Fitting a helical minibinder to a metallo-beta-lactamase domain

An exposed hydrophobic patch poses a chemical problem: a binder must cover its greasy side chains without stranding polar groups away from water. The target here was a metallo-beta-lactamase domain-containing protein from Actinomycetes, whose site combined aromatic and aliphatic strand residues, a short helix and partly polar loops. All structures and mutation effects described here were computed, not measured.

Target sequence: MSEVRHGQRFAFVMDTRLCEGVHALAEGCDMLVIESTFLDGDHQLAEDHGHLTAGQAGRVAKDAGVRHLVLTHFSQRYSDPDAFEREARAGGFEGELTVAHDLLRVPVPKRH

Starting binder sequence: GPYMAEILVAIFSEYMTREELERFLDEEEAMMRGIAIEYAGADPESRERVATANRKMRVLAEMRGVLRRLN

The two are predicted to dock like this:
Amino acid sequence: MSEVRHGQRFAFVMDTRLCEGVHALAEGCDMLVIESTFLDGDHQLAEDHGHLTAGQAGRVAKDAGVRHLVLTHFSQRYSDPDAFEREARAGGFEGELTVAHDLLRVPVPKRH
Amino acid sequence: GPYMAEILVAIFSEYMTREELERFLDEEEAMMRGIAIEYAGADPESRERVATANRKMRVLAEMRGVLRRLN
């Protein structure tokens, strides 16, 4: 049973609005790391800025049949990352879900 | 932006060794190049696939840079 790794495929989707290319990149992966920069109520901002909403990320993962979804790259305009998980679930994804809280902010490099 | 690659390296490093991640980057880059060649000059859907593949190749290159800086 240890021949294993044929079924383990990782993919990532960043810096793009929803399109057919996103679905193609996600298809067939076991784990998907995907941006969910905006919440669904701001979907126009997502399109205008070339990013995804949490609901779109969840839908992509559902349609691709992934087992593990990792959400990341959250806009700093929001303060409640639990909203992202809720909206990804509302998009239809029911597998394992990780919200990458420790990586939510893109730090500006600073001296310490 | 430039910090997306750092986020991705950090996330994938939770699931892969450095050597495995370097191989993943090589394999993903090769796949994206193949998509860009296969779908060149086609309908709007194919153009979107190529554009997405090209964006991913840029992120893959940035991730490789992040790995080099970790030494």
């Amino acid at each position: 049973m240890s021949e294993v790794r044929h079924g383990q495929r990782f993919a990532f989707v960043m810096d793009t609005r929803l399109c057919e290319g996103v679905h193609a990149l996600a298809e067939g992966c076991d784990m998907l790391v995907i941006e969910s920069t905006f919440l669904d109520g701001d979907h126009q901002l997502a399109e205008d800025h070339g990013h995804l909403t949490a609901g779109q990320a969840g839908r992509v993962a559902k349609d691709a049949g992934v087992r593990h979804l990792v959400l990341t790259h959250f806009s700093q305009r929001y303060s409640d990352p639990d909203a992202f998980e809720r909206e990804a679930r509302a998009g239809g994804f029911e597998g394992e879900l990780t919200v990458a809280h420790d990586l939510l902010r893109v730090p500006v490099p600073k001296r310490h | 932006g430039p910090y997306m690659a750092e986020i991705l390296v950090a996330i994938f490093s939770e699931y892969m060794t450095r050597e495995e991640l370097e191989r993943f980057l090589d394999e993903e880059e090769a796949m994206m190049r193949g998509i860009a060649i296969e779908y060149a000059g086609a309908d709007p859907e194919s153009r979107e696939r190529v554009a997405t593949a090209n964006r991913k190749m840029r992120v893959l290159a940035e991730m490789r840079g992040v790995l080099r800086r970790l030494n």

The 71-residue binder had three helices and served as the first lead. Mutations always refer to the binder, and target residues are labelled as such.

The first design, F12→L, changed a helix 1 ring that packed against target F10, F12 and V33. Its bond with the target was predicted to be weaker than the starting binder's. No reliable bound arrangement emerged, perhaps because leucine could not fill the ring's space.

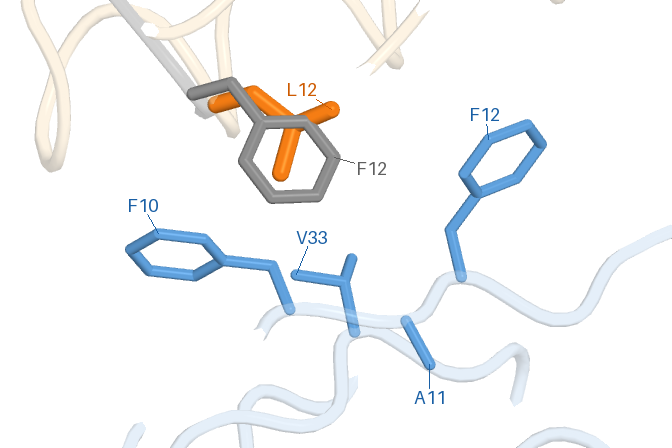
F12→L beside target F10, F12 and V33, with the old side chain gray, the new one orange and target residues blue. These views use one predicted model apiece and draw its polar contacts as dashes; the text follows the consensus of the predictions, so the two can differ.

L8→F/F12→N replaced the same ring along with a leucine that touched target F12, M14 and V33. The prediction was unfavorable, and the binder's placement was uncertain. A polar amide probably suited this greasy patch poorly, although the bulkier residue 8 could also have been responsible.

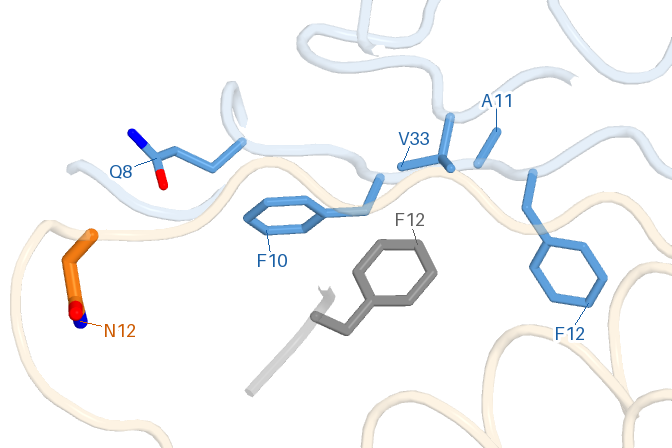
F12→N, overlaid on the earlier pose, near target F10, F12 and V33.

K56→I altered a helix 3 lysine lying against target F12 and L25. Weaker binding was computed, with no dependable pose. Branched isoleucine may have lacked the reach and flexibility of lysine.

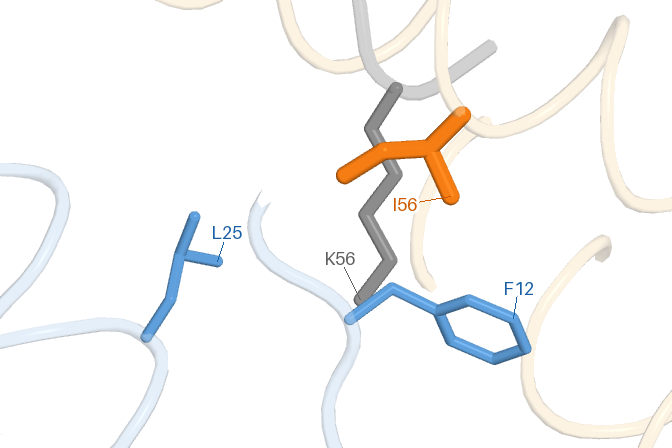
K56→I with target F12 and L25.

F12→Q returned to the ring contacting target F10, F12 and V33. The modelled complex held less tightly than the current lead and could not be placed with confidence. Glutamine, too, presumably made a poor substitute for a flat, nonpolar face.

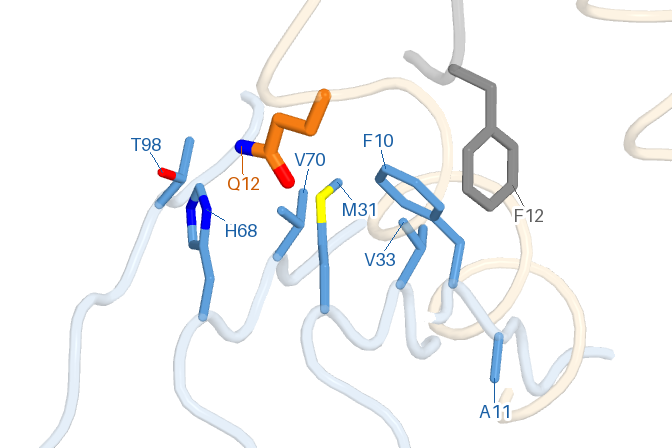
F12→Q, overlaid on the earlier pose, near target F10, M31 and V33.

L60→M changed another helix 3 neighbor of target F12. In this variant the predicted association was weaker. The pose was too uncertain to show why, but hydrophobicity alone was apparently not enough.

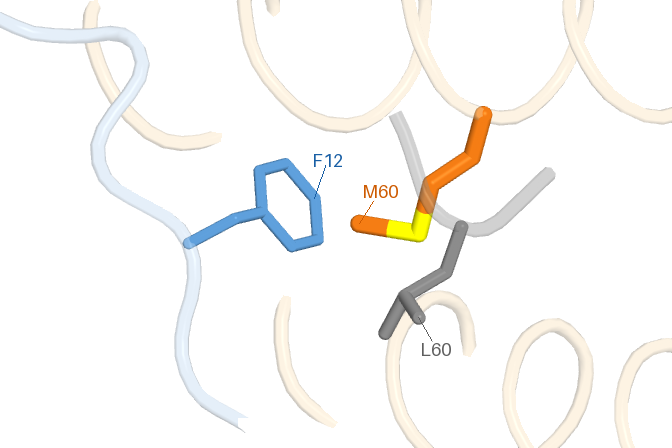
L60→M with target F12.

I37→A trimmed a helix 2 residue that had no stable contact with the target. The predicted effect was favorable, and this design became the current lead. Alanine made no contact either, but binder Y15 gained a backbone hydrogen bond to target R5, and binder E20 formed a salt bridge with that arginine, while binder I7 lost target L103. The benefit was probably indirect, perhaps a small shift in how the helices sat.

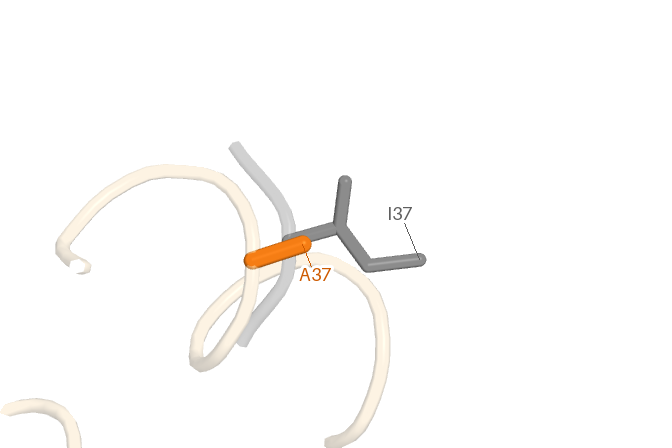
I37→A, with no target residue close enough to draw.

T52→L replaced a helix 3 threonine that only grazed target T16, C19, G21 and L25. Much tighter binding was computed, and the mutation joined I37→A in the current lead. Leucine packed against target T16, G21, V22 and L25. Its longer nonpolar side chain probably filled the space beside the target helix, where glycine leaves room for a close approach.

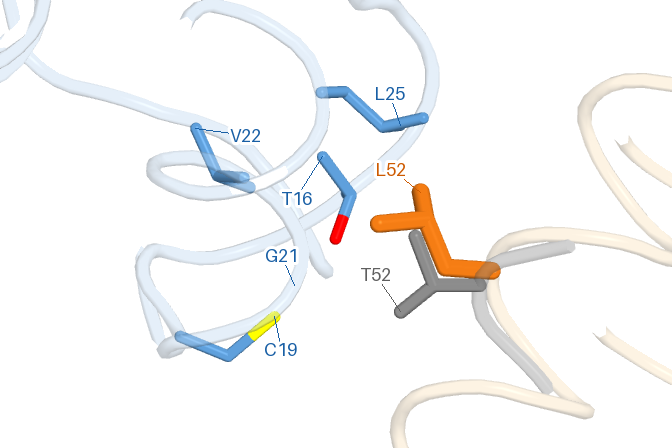
T52→L among target T16, C19, G21, V22 and L25.

I7→L/L52→Q changed that leucine together with a helix 1 isoleucine resting on target T72. The complex was predicted to bind far less tightly than the current lead. Binder L7 added target L103 and L104, while Q52 hydrogen-bonded to target T16 but lost target V22. The hydrogen bond may not have repaid the lost nonpolar packing, though the two mutations were not separated.

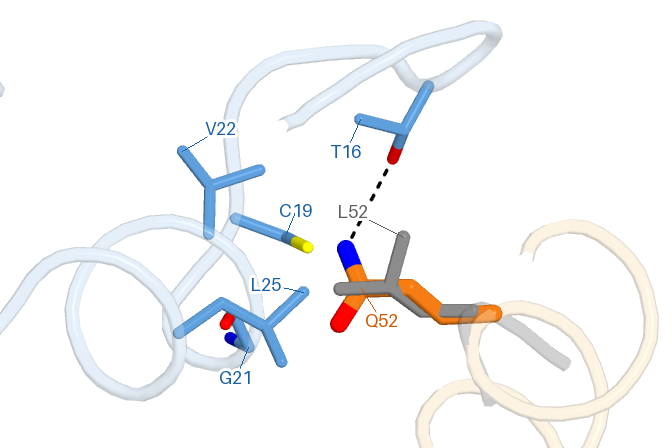
L52→Q among target T16, C19, G21, V22 and L25.

L8→A shortened the leucine that spanned target F12, M14 and V33. The modelled interaction was weaker than in the current lead. Alanine reached only target F12, probably leaving a gap over the other two.

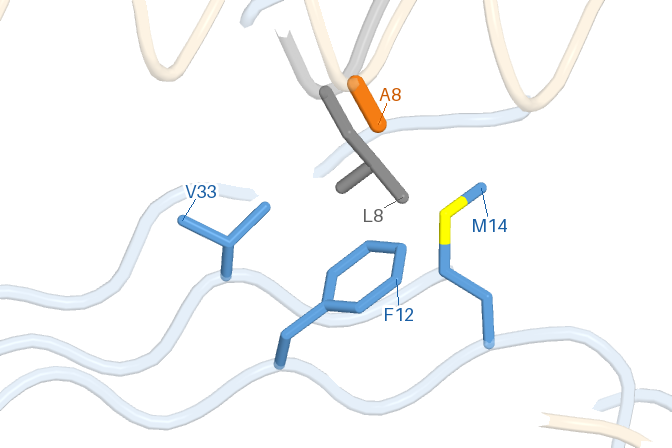
L8→A with target F12, M14 and V33.

R23→K exchanged a helix 2 arginine that made no lasting target contact. It had essentially no predicted effect and was not kept. Lysine preserved the charge and likewise stayed clear of the target.

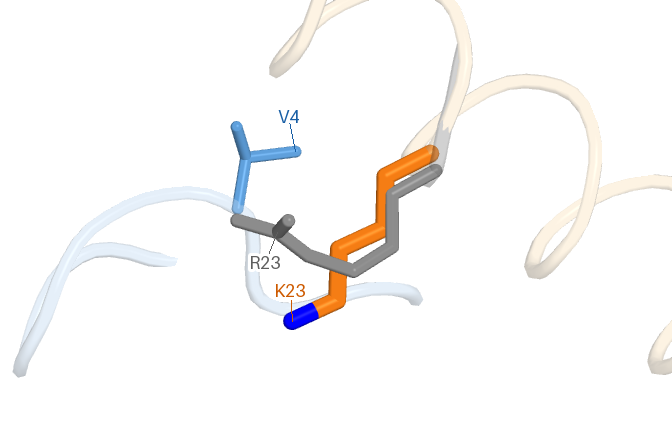
R23→K near target V4.

M16→E altered the loop after helix 1, where methionine lay on target V4 and F10. Computed binding was much weaker, and no convincing pose remained. A carboxylate pressed against these nonpolar residues would probably give up water without compensation.

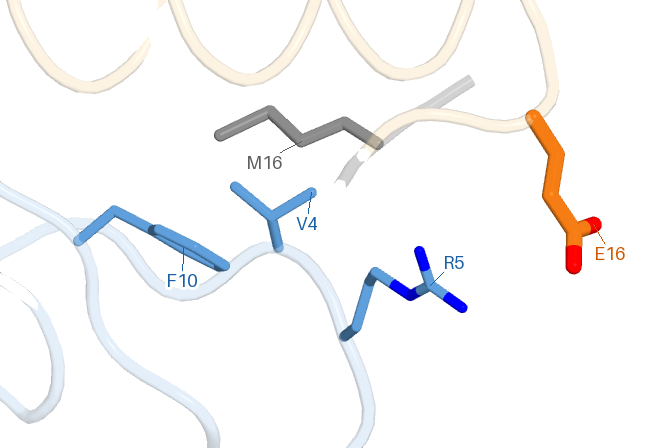
M16→E, overlaid on the earlier pose, near target V4, R5 and F10.

E28→P replaced a helix 2 glutamate that just brushed target F10. The complex was expected to be far weaker than the current lead, and its geometry was unresolved. Proline cannot donate a backbone hydrogen bond, so it may have distorted the helix as well as removing the acidic side chain.

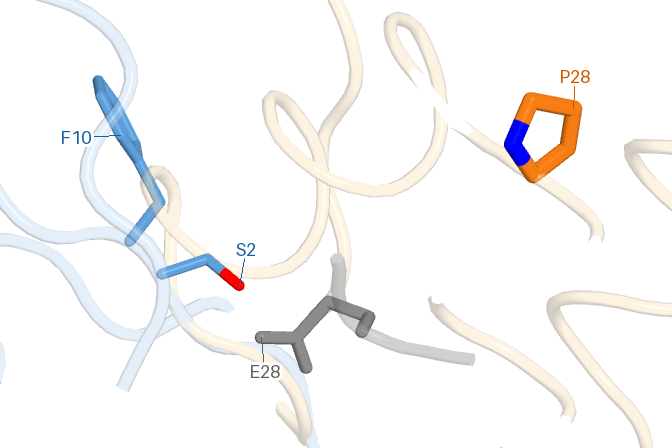
E28→P, overlaid on the earlier pose, near target S2 and F10.

M31→S/L52→F changed a helix 2 methionine touching target M1 and the leucine contacting target T16, G21, V22 and L25. Predicted attachment was much weaker than in the current lead. Serine lost its hold on the target, whereas F52 kept the leucine's partners and added target C19. Target L25 lost binder M32 but gained binder K56. The ring may have been too bulky, or the methionine may have mattered; this pair could not distinguish the two.

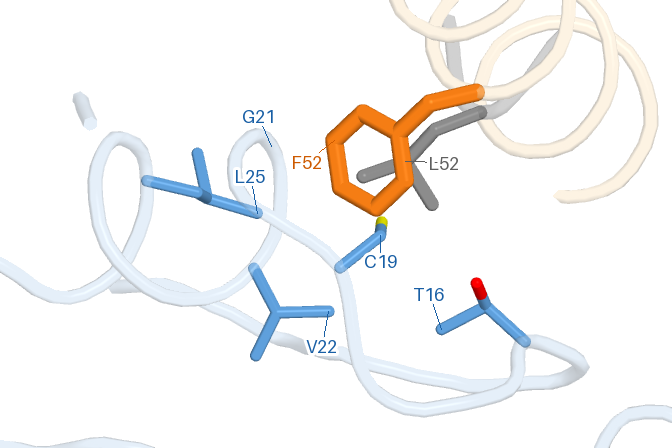
L52→F among target T16, C19, G21, V22 and L25.

E27→D/R55→H replaced a glutamate resting on target S2 and an arginine hydrogen-bonded to target T16 and the backbone of target D15. The pair was unfavorable in the prediction. Aspartate no longer held target S2, and histidine packed and hydrogen-bonded with target D15 but lost target T16. Shorter reach at either position could explain the result.

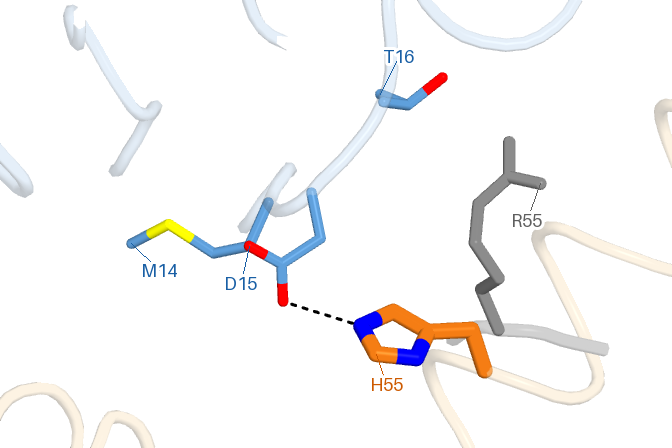
R55→H with target M14, D15 and T16.

M16→I/E28→S changed the methionine on target V4 and F10 and the glutamate skimming target F10. Far weaker binding was computed. Isoleucine kept only target F10, and serine made no steady contact. Binder Y15 lost target F10 and binder E20 lost target V4, although binder F12 and F24 picked up target M31 and A11, respectively. This edge of the interface seemed to have rearranged, with neither mutation clearly to blame.

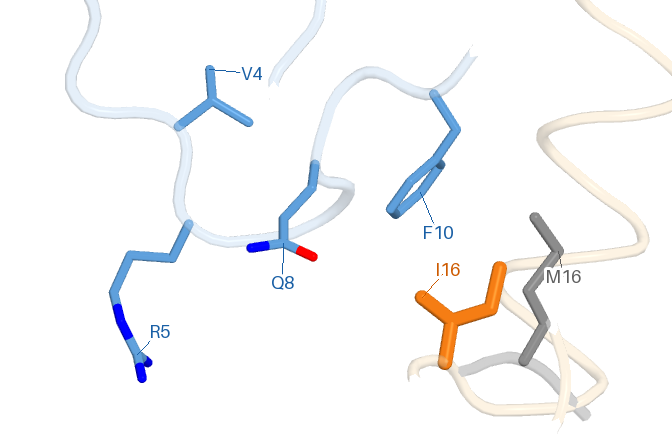
M16→I with target V4, R5, Q8 and F10.

F12→Y added a hydroxyl to the ring seated among target F10, F12 and V33. The complex was predicted to hold far less tightly than the current lead and had no trustworthy pose. Together with the leucine and amide variants, this suggested a pocket that needed phenylalanine's size and could not accommodate a polar tip.

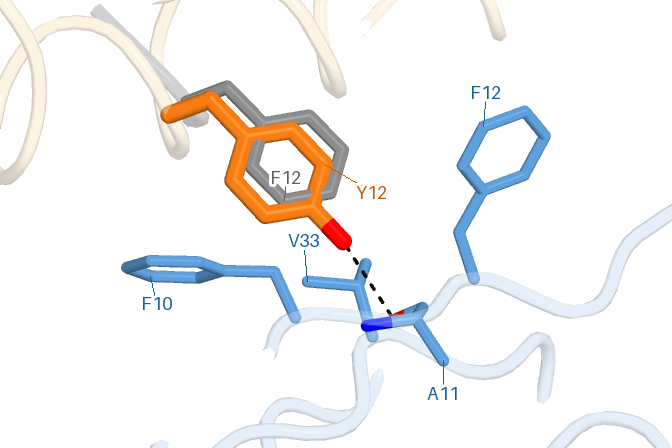
F12→Y with target F10, A11, F12 and V33.

E6→D shortened a helix 1 glutamate with no consistent target partner. Predicted binding was about as strong as in the current lead, which was retained. Aspartate came only marginally into contact with target K110, apparently too little to matter.

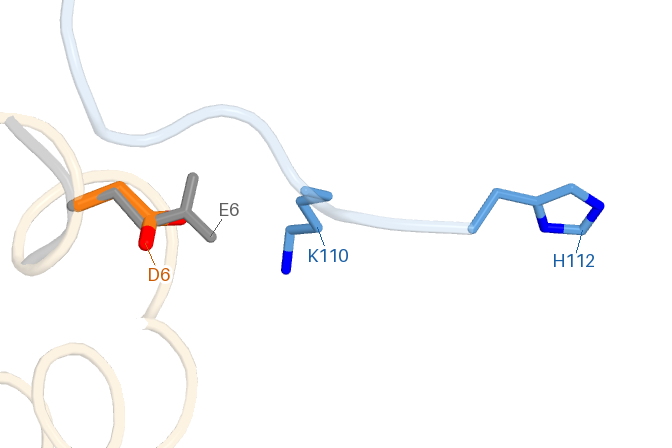
E6→D near target K110 and H112.

A30→R/V59→T changed a helix 2 alanine without steady target contact and a helix 3 valine lying on target F12. The predicted effect was favorable, and both mutations entered the current lead. Arginine made no steady contact, and threonine, similar in shape to valine, still packed on target F12. Elsewhere, binder E28 gained packing on target M1 and a hydrogen bond to the backbone of target S2. Those contacts may have helped, but neither mutation could be credited alone.

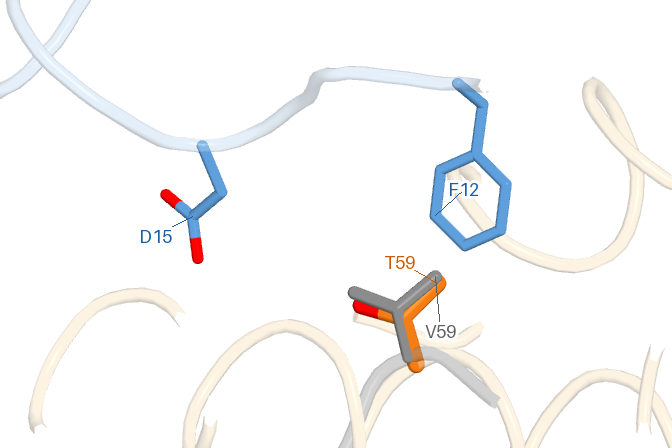
V59→T with target F12 and D15.

This design, A30→R/I37→A/T52→L/V59→T relative to the start, was the best overall. It had a confidently modelled interface and was predicted to bind far better than the starting binder.

Final binder sequence: GPYMAEILVAIFSEYMTREELERFLDEEERMMRGIAAEYAGADPESRERVALANRKMRTLAEMRGVLRRLN

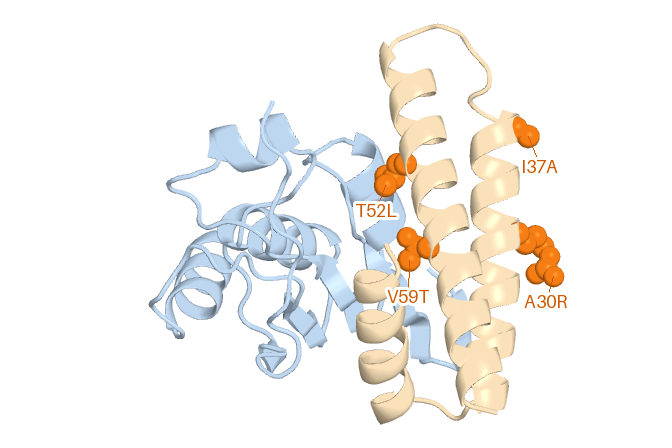
The final complex, with the target pale blue, the binder pale orange and side chains that differ from the start as orange spheres.

The predictions favor a closely fitted nonpolar core over target F10, F12, M14 and V33, with phenylalanine at binder position 12 and leucine at 8. Binder K56 and L60 are best kept beside target F12, while threonine is acceptable at 59. Leucine at 52 covers target G21, V22 and L25 and gave the clearest single gain, and methionine at 16 suits target V4 and F10. Binder M4, I7 and I11 extend the modelled interface toward target T72, H73 and L103, though none was tested alone.

Around the rim, the favored design uses long polar side chains: binder E20 for target R5, E28 for target M1 and S2, E48 for target R17, and R55 for target D15 and T16. Their individual contributions remain uncertain. The predictions argue against smaller or more polar residues at binder position 12, alanine at 8, an acid at 16 and proline at 28, and they show that extra contacts alone need not make a better design.